The starting design is an 82-residue minibinder that lays three β-strands against a Tat pathway signal sequence domain protein from Sphingopyxis. All structures and binding outcomes described here are computed, not measured.

Target: MFLATLLLAANPVAKVPPPVTTAPRPITCSDDCISPVEAVTYASYLAPKAGIAGTFRMEVKAVGEQKGIYYLNSETDYRDRNCLTIAIPAAVMAELAEGEGLAAAEKRFKGRTIMVRGVAQRVKIAFFDDSGKPTDKYYYQVQIRIGQAAQIGPRVRQRGGFTYDGPASAQP

Starting design: MVIKKISLSGKGELTEENKRKLKDAIQEANPDLRIITIQLIARLDDGDPVYLVRFRPIDSDDDDDKIISKLYYVKGNTLYQL

Predicted starting complex, target first:
Amino acid sequence: MFLATLLLAANPVAKVPPPVTTAPRPITCSDDCISPVEAVTYASYLAPKAGIAGTFRMEVKAVGEQKGIYYLNSETDYRDRNCLTIAIPAAVMAELAEGEGLAAAEKRFKGRTIMVRGVAQRVKIAFFDDSGKPTDKYYYQVQIRIGQAAQIGPRVRQRGGFTYDGPASAQP
Amino acid sequence: MVIKKISLSGKGELTEENKRKLKDAIQEANPDLRIITIQLIARLDDGDPVYLVRFRPIDSDDDDDKIISKLYYVKGNTLYQL
């Protein structure tokens, strides 16, 4: 009978995911780091069809919190059209920062350069009225939503022996 | 939009063969630049790959901090610049 070569039907490959489900390793990049301006520009251009996958490098200029999600912003005003925002659930922030709440998150991140492995996607942000209901007015934001602490570097050493990543200038 | 013929294997994964084909086509279209990196950053609805390509001016040295970025995608046997 035929020695059949591989004739499997190839499934379309989904958007290139960040390697968020693999074993932890240092987040690093060099010539392949994506800047906030690039992330905003390209994610906006490809929206809504696709986001931008890769490793992003940004200075955290502002930190915010709303309803258990922490936001690291590349601009002091999160509504700045050049702002890239990293959205971090409280459970993930608890693995990253020493302590709880916005003050701990600010101590960990504000003023620091970070690298983030993920997907930058443009999202609509609704304006809310005085009663807290969403209106039909909105603006766009480009966000990277992370689900694991391993997606952010450099990591700060925690009690219990976790390894520090070096400063952003320390390369592997 | 720049149109060039290209025949990538598979779905445009960045194997050494596909990188070489992309480098050749993109370098030919950009004679005043030199390619630094090619990254597969997205796929469109049909699975068509989108590449972010970074360049420096052809005459710059490696520690020049002026980086030029362009997007490309491949559909069928054709390379397009976005």
């Amino acid at each position: 009978m035929f020695l059949a070569t591989l004739l499997l039907a190839a499934n379309p490959v989904a958007k290139v995911p960040p390697p968020v489900t693999t074993a932890p390793r240092p987040i690093t990049c060099s010539d392949d780091c994506i800047s906030p301006v690039e992330a905003v520009t390209y994610a906006s251009y490809l929206a809504p069809k696709a986001g931008i996958a890769g490793t992003f490098r940004m200075e955290v200029k502002a930190v915010g919190e709303q309803k258990g999600i922490y936001y690291l912003n590349s601009e002091t005003d999160y509504r700045d059209r050049n702002c890239l925002t990293i959205a971090i659930p409280a459970a993930v922030m608890a693995e990253l920062a020493e302590g709880e709440g916005l003050a701990a998150a600010e101590k960990r991140f504000k003023g620091r350069t970070i690298m983030v492995r993920g997907v930058a996607q443009r999202v609509k942000i609704a304006f809310f009225d005085d009663s807290g209901k969403p209106t039909d007015k909105y603006y766009y934001q480009v966000q990277i939503r992370i689900g694991q602490a391993a997606q952010i570097g450099p990591r700060v050493r925690q009690r219990g022996g976790f390894t520090y990543d070096g400063p952003a200038s320390a390369q592997p | 939009m720049v149109i060039k013929k290209i025949s990538l294997s598979g779905k445009g994964e960045l194997t050494e063969e596909n990188k070489r084909k992309l480098k050749d086509a993109i370098q030919e279209a950009n004679p005043d630049l030199r390619i630094i990196t090619i990254q597969l950053i997205a796929r469109l609805d049909d699975g068509d790959p989108v590449y972010l390509v970074r360049f420096r001016p052809i005459d710059s040295d490696d520690d020049d901090d002026k980086i030029i970025s362009k997007l490309y995608y491949v559909k069928g046997n054709t390379l397009y610049q976005l």

On binder strand 2, Ile36, Thr37 and Gln39 meet a target loop bearing Asp31 and Asp32, while Ile41 lies beside target Ile52 and Ala53. On strand 3, Leu52 rests against target Ile34 and Tyr42, and Arg54 reaches target Glu38. Binder Ser69 and Leu71 on strand 4, and the terminal Leu82, line the target's helical residues Glu38, Tyr42 and Tyr45. Each variant is made from and compared with the reference, the best design so far.

## Variant 1: position 41

Ile41→Ala in the binder weakens predicted binding. Both residues touch target Ile52 and form a backbone hydrogen bond with target Ala53, but nearby, binder Gln39 loses its hold on target Asp32. In this setting, the smaller side chain may let the strand sit differently.

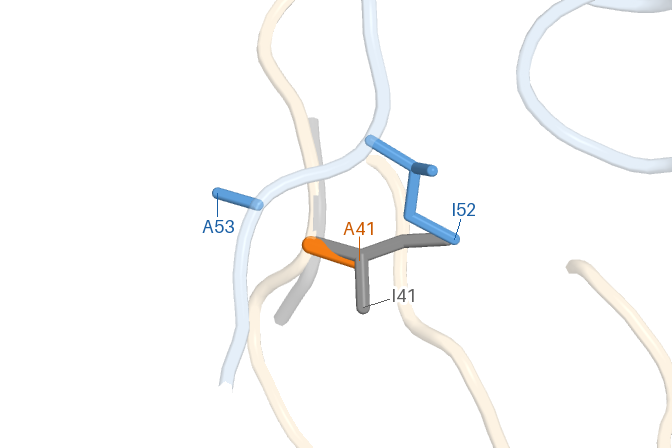
Binder Ile41→Ala, with the old side chain in gray, the new in orange, and target Ile52 and Ala53 in blue. These views use one predicted model apiece and draw its polar contacts as dashes; the text follows the consensus of the predictions, so the two can differ.

## Variant 2: position 41

With Ile41→Met, predicted binding is much weaker. The binder cannot be placed reliably, so its new contacts are unknown. Methionine is longer and more flexible than isoleucine, and may fit poorly beside target Ile52, where the two backbones come close.

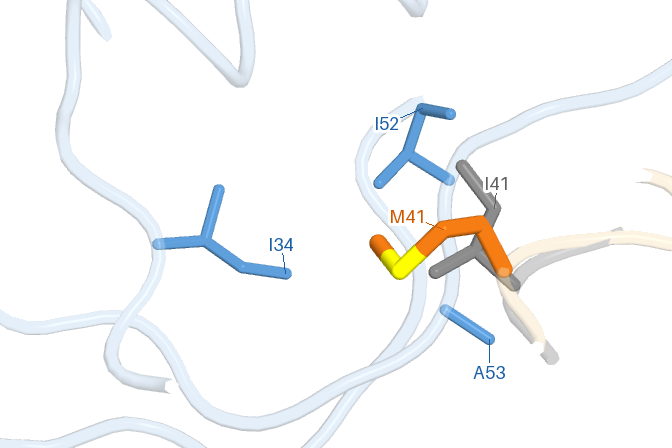
Binder Ile41→Met beside target Ile34, Ile52 and Ala53.

## Variant 3: position 52

Leu52→Tyr in the binder brings a large predicted loss. Leucine sits against target Ile34 and Tyr42, whereas the variant has no dependable binding position. A rigid ring with a polar tip may be too much for this hydrophobic space.

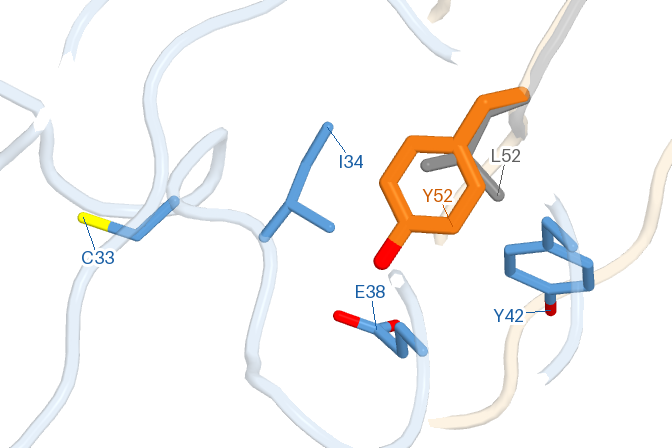
Binder Leu52→Tyr, overlaid on the reference pose, with target Cys33, Ile34, Glu38 and Tyr42.

## Variant 4: position 52

Leu52→Ser is also predicted to be strongly deleterious, and leaves the complex uncertain. Small, polar serine probably cannot cover target Ile34 and Tyr42 as leucine does. Together, the tyrosine and serine results suggest a need for a medium-sized nonpolar side chain.

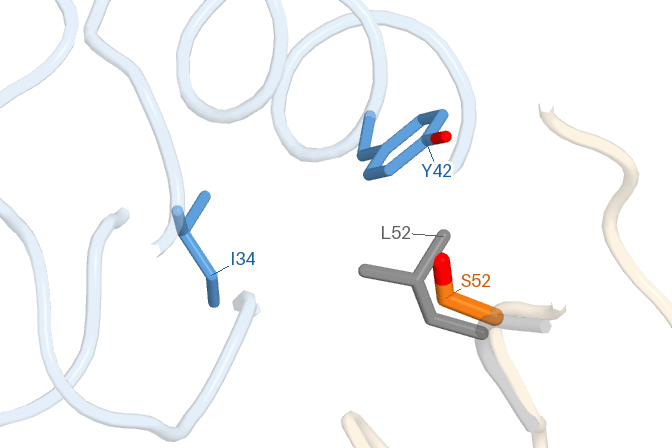
Binder Leu52→Ser facing target Ile34 and Tyr42.

## Variant 5: position 54

Arg54→Phe makes predicted binding much weaker. Arginine donates a hydrogen bond to the backbone of target Cys33 and forms a salt bridge with target Glu38. Phenylalanine can do neither, which may explain why no convincing arrangement emerges.

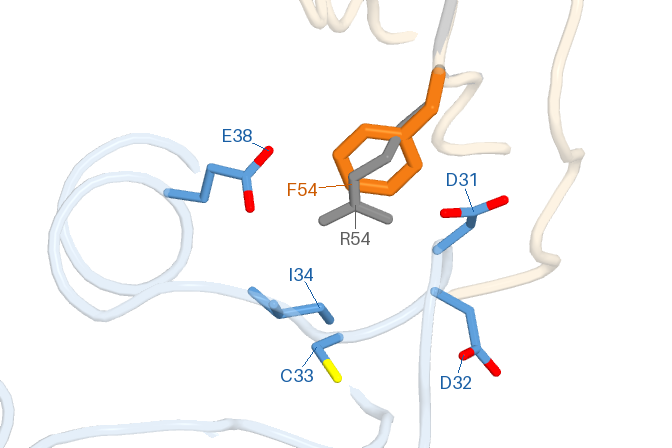
Binder Arg54→Phe, overlaid on the reference pose, with target Asp31 through Ile34 and Glu38.

## Variant 6: positions 13, 39 and 43

Together, Glu13→Arg, Gln39→Glu and Arg43→Lys give a large predicted loss, with no reliable pose. In the reference binder, Glu13 has no lasting target contact and Arg43 only grazes the surface, while Gln39 hydrogen-bonds to the backbone of target Asp32. Repulsion between Glu39 and that acidic target loop is plausible, but the three effects cannot be separated.

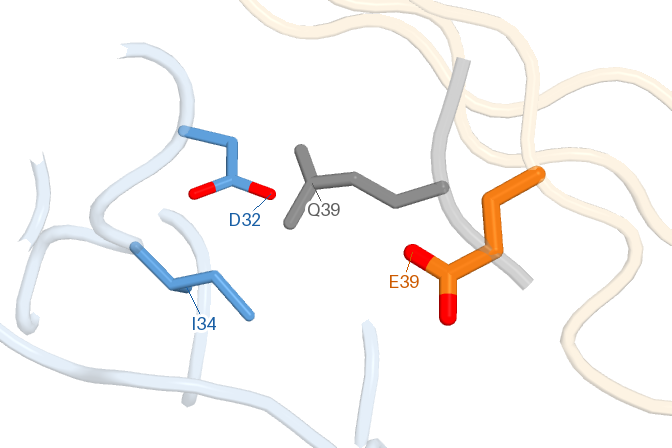
Binder Gln39→Glu near target Asp32 and Ile34.

## Variant 7: positions 11 and 36

The pair Lys11→Trp and Ile36→His is predicted to be neutral. Binder loop position 11 makes no persistent contact either way, and His36 only brushes target Asp31, where isoleucine rests more fully. The binder shifts, and its Ser69 gains a backbone hydrogen bond to target Tyr42, perhaps in compensation. The starting design remains the reference.

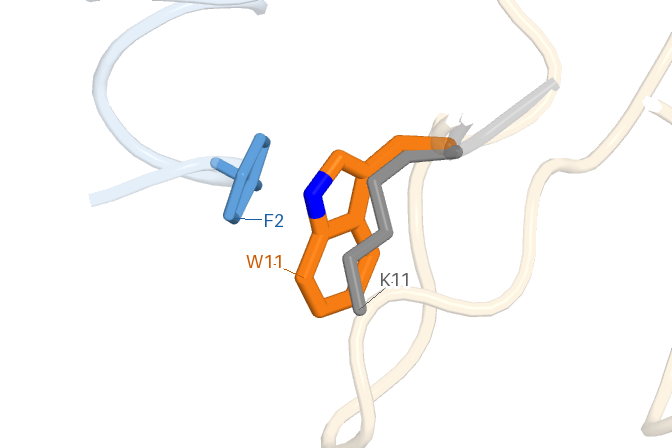
Binder Lys11→Trp with target Phe2, the old binder overlaid on the new pose.

## Variant 8: positions 52 and 82

Predicted binding is stronger with Leu52→Ile and Leu82→Val. Binder Ile52 keeps contact with target Tyr42, though not Ile34, and Val82 still meets target Tyr45. Binder Ser69 now presses against target Glu38 and hydrogen-bonds to target Tyr42, while binder Ile36 eases away from target Asp31.

The two β-branched side chains remain hydrophobic and may let strand 4 settle better against the helix, although neither can be credited alone. Both enter the reference.

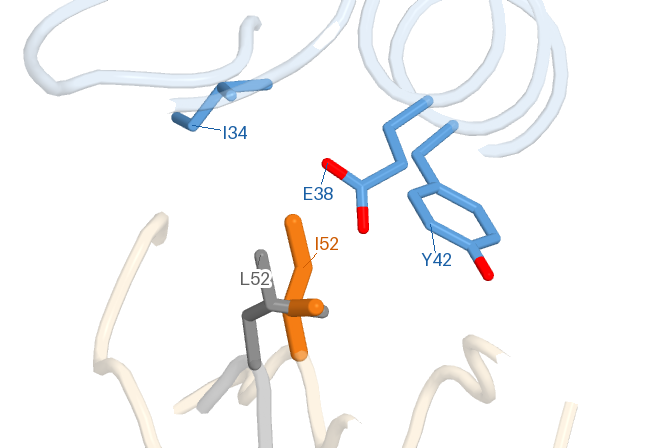
Binder Leu52→Ile among target Ile34, Glu38 and Tyr42.

## Variant 9: positions 39 and 70

Combining Gln39→Phe with Lys70→Gln is predicted to be strongly deleterious, and the binder's placement becomes unclear. Phenylalanine cannot reproduce glutamine's hydrogen bond to target Asp32. Binder Lys70 bonds to target Tyr42 through its backbone, which glutamine could also do, so position 39 is the likelier, though unproven, cause.

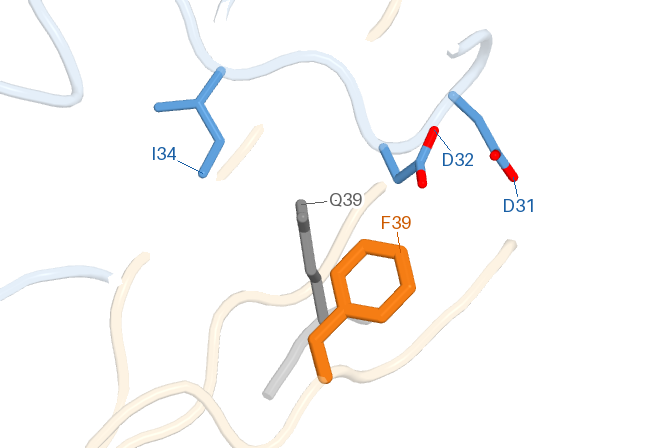
Binder Gln39→Phe beside target Asp31, Asp32 and Ile34.

## Variant 10: positions 39, 54 and 71

Gln39→Asp, Arg54→Lys and Leu71→Ile produce a large predicted loss. No trustworthy pose remains, but the old contacts suggest several causes. Aspartate brings negative charge toward target Asp32, lysine may not span target Cys33 and Glu38 as arginine does, and isoleucine changes the shape presented to target Tyr42.

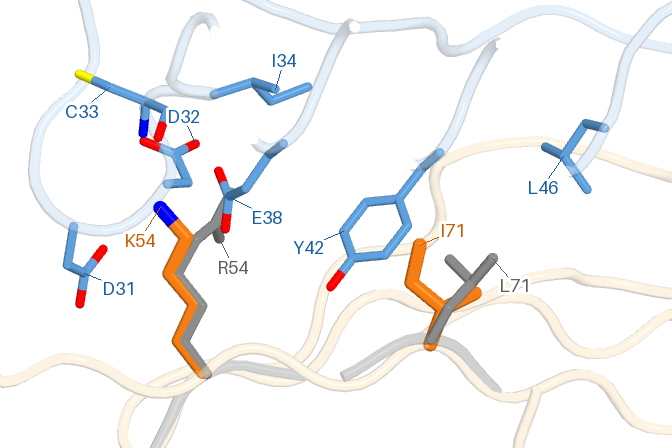
Binder Arg54→Lys and Leu71→Ile, overlaid on the reference pose, with target residues including Cys33, Glu38 and Tyr42.

## Variant 11: position 54

Arg54→His leaves predicted binding much weaker and the pose unresolved. Histidine is shorter than arginine and usually uncharged. In this reference, it apparently cannot make up for arginine's links to target Cys33 and Glu38.

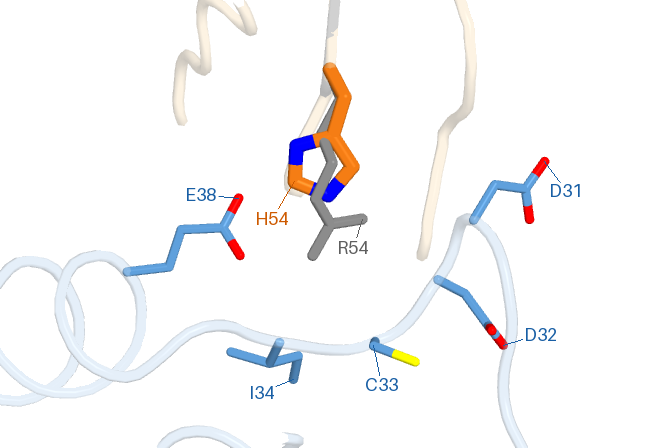
Binder Arg54→His, overlaid on the reference pose, with target Asp31 through Ile34 and Glu38.

## Variant 12: positions 43, 45 and 54

With Arg43→Gln, Asp45→Gln and Arg54→Tyr, the predicted loss is again large, and the complex is poorly defined. Binder Arg43 and Asp45 only skim target Ala50 and Lys49, respectively. Losing Arg54's polar bonds to target Cys33 and Glu38 seems more important, consistent with the phenylalanine result there.

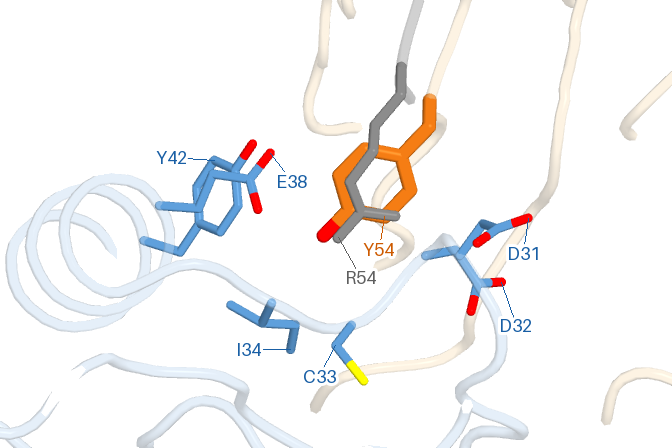
Binder Arg54→Tyr near target Asp31 through Ile34, Glu38 and Tyr42.

## Variant 13: position 41

Ile41→Ala, now in a binder carrying Ile52 and Val82, is predicted to be beneficial. Alanine preserves the contact with target Ile52 and the backbone bond with target Ala53. Elsewhere, binder Ile52 gains contact with target Ile34, and binder Arg54 with target Asp32.

The same replacement is a predicted loss in variant 1, so its effect depends on the changes at binder positions 52 and 82. With those in place, less bulk may let the sheet settle closer. Ala41 is carried forward.

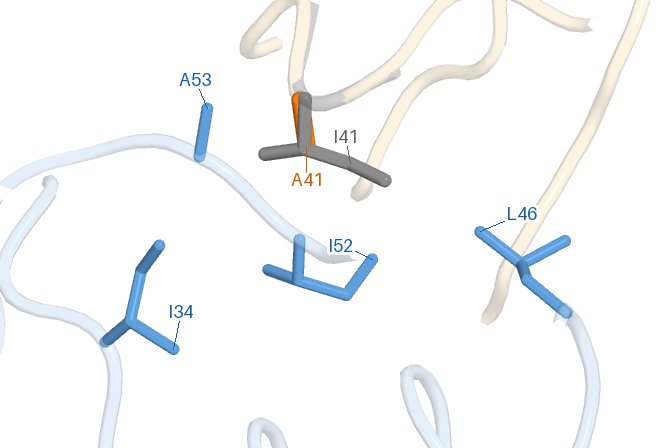
Binder Ile41→Ala with target Ile34, Leu46, Ile52 and Ala53.

## Variant 14: positions 36, 44 and 54

Ile36→Val, Leu44→Val and Arg54→His together yield a predicted gain. Val36 rests against target Asp31 and Val44 against target Lys49, whereas their predecessors make only glancing contacts. His54 trades arginine's Cys33 bond and salt bridge for hydrogen bonds to the target's Asp31 backbone and Glu38, and nestles against Asp32 and Glu38. Binder Thr37 also meets target Asp32, and binder Arg56 forms a salt bridge with target Asp31.

Histidine alone is a large predicted loss in variant 11. Here, the smaller residues at binder positions 36, 41 and 44 may bring its short ring within reach of its partners. All three replacements join the reference.

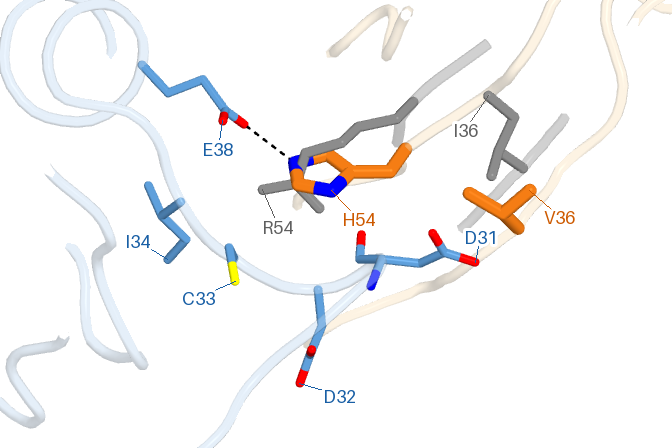
Binder Arg54→His and Ile36→Val beside target Asp31 through Ile34 and Glu38.

## Variant 15: positions 54 and 71

His54→Ile with Leu71→Ser makes predicted binding much weaker, and no clear pose survives. Isoleucine cannot supply histidine's hydrogen bonds to target Asp31 and Glu38, and serine offers little nonpolar surface to target Tyr42. Either or both could be responsible.

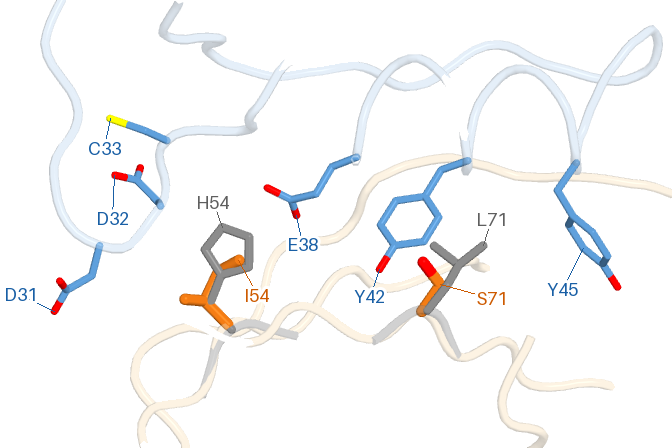
Binder His54→Ile and Leu71→Ser, overlaid on the reference pose, with target residues including Asp31, Glu38 and Tyr42.

## Variant 16: positions 41 and 74

Ala41→Ile and Val74→Leu are jointly predicted to be strongly deleterious, leaving the binder's position in doubt. Restoring bulk beside target Ile52 may no longer suit the adjusted interface. Binder Val74 has no regular target contact, but an effect on the fold cannot be excluded.

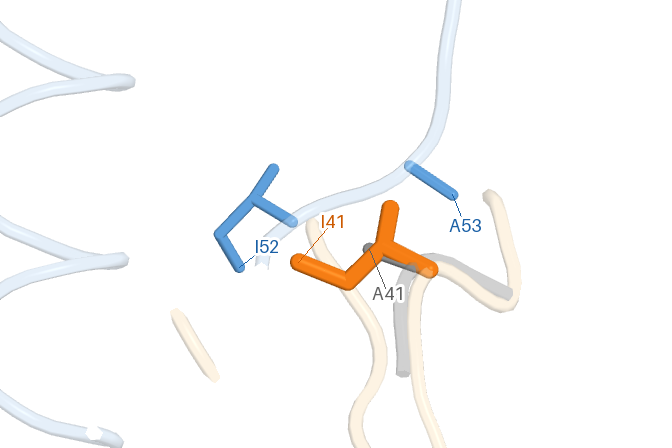
Binder Ala41→Ile, overlaid on the reference pose, with target Ile52 and Ala53.

## Variant 17: position 71

Leu71→Tyr causes a large predicted loss. Leucine lies against target Tyr42, and the variant gives no credible pose to compare. Aromatic rings can stack, but this site may lack the room or geometry for a second tyrosine.

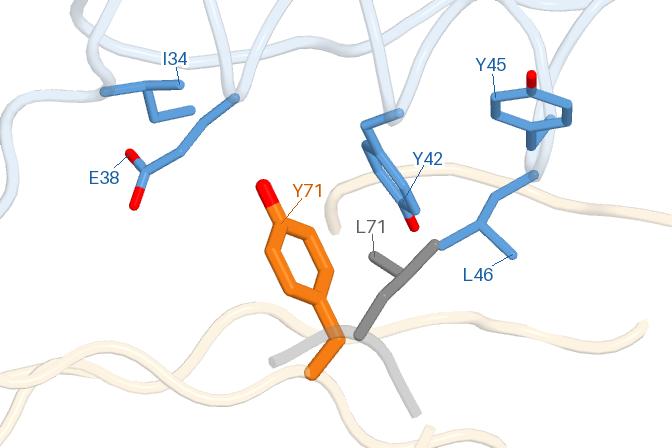
Binder Leu71→Tyr with target Ile34, Glu38, Tyr42, Tyr45 and Leu46.

## Variant 18: positions 41, 70 and 73

After Ala41→Phe, Lys70→Trp and Tyr73→Val, predicted binding is much weaker and the arrangement is uncertain. Binder Lys70 contributes a backbone bond to target Tyr42, and binder Tyr73 has no sustained contact. Phenylalanine may crowd target Ile52 and disrupt the pairing with target Ala53, though the other replacements could contribute.

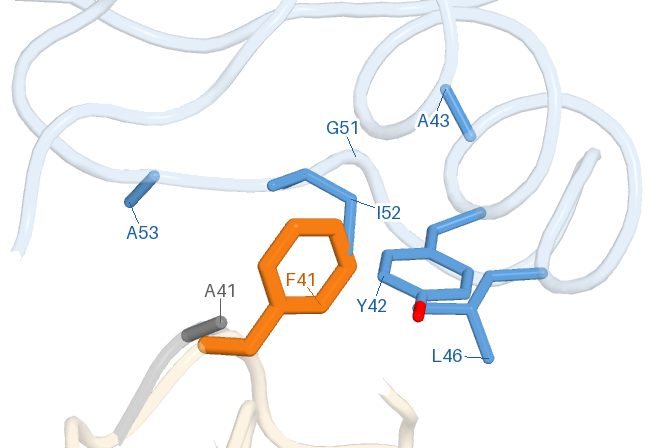
Binder Ala41→Phe, overlaid on the reference pose, with target residues including Leu46, Ile52 and Ala53.

## What the target favors

Variant 14 is the best design overall, with much stronger predicted binding than the start. It carries Ile36→Val, Ile41→Ala, Leu44→Val, Leu52→Ile, Arg54→His and Leu82→Val.

Final design: MVIKKISLSGKGELTEENKRKLKDAIQEANPDLRIVTIQLAARVDDGDPVYIVHFRPIDSDDDDDKIISKLYYVKGNTLYQV

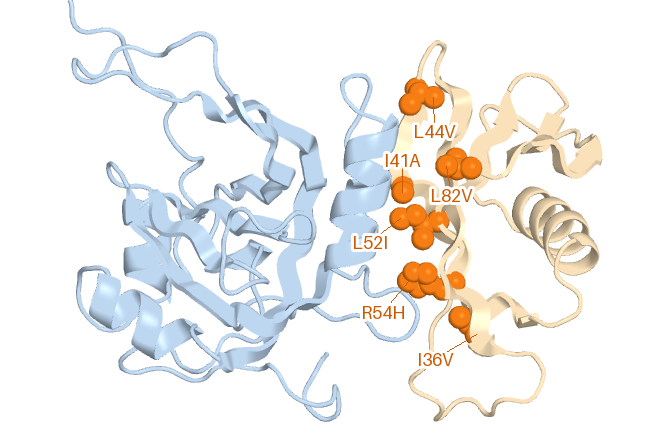
The final complex, with the target in pale blue, the binder in pale orange, and side chains that differ from the start as orange spheres.

Around the target's acidic Asp31, Asp32 and Glu38, the predictions favor hydrogen-bond donors and positive charge, supplied by binder Thr37, Gln39, His54, Arg56 and Ser69. Position 54 suits arginine in the earlier designs, and histidine only alongside smaller residues on strand 2.

Against target Ile34, Tyr42 and Tyr45, they favor medium-sized aliphatic side chains: binder Ile52, Leu71 and Val82. Binder position 41 pairs its backbone with target Ala53 and prefers alanine once positions 52 and 82 have changed. At the edges, binder Val36 meets target Asp31, while binder Val44 and Asp45 offer target Lys49 nonpolar contact and a salt bridge.

The predictions disfavor methionine at binder position 41, tyrosine or serine at 52, phenylalanine at 54 and tyrosine at 71. Acidic or aromatic residues at 39 and phenylalanine at 41 also look unfavorable, though that evidence comes only from combined replacements. Overall, the favored surface is compact, polar toward the acidic loop and aliphatic toward the tyrosines, with each side chain sized to suit the rest of the interface.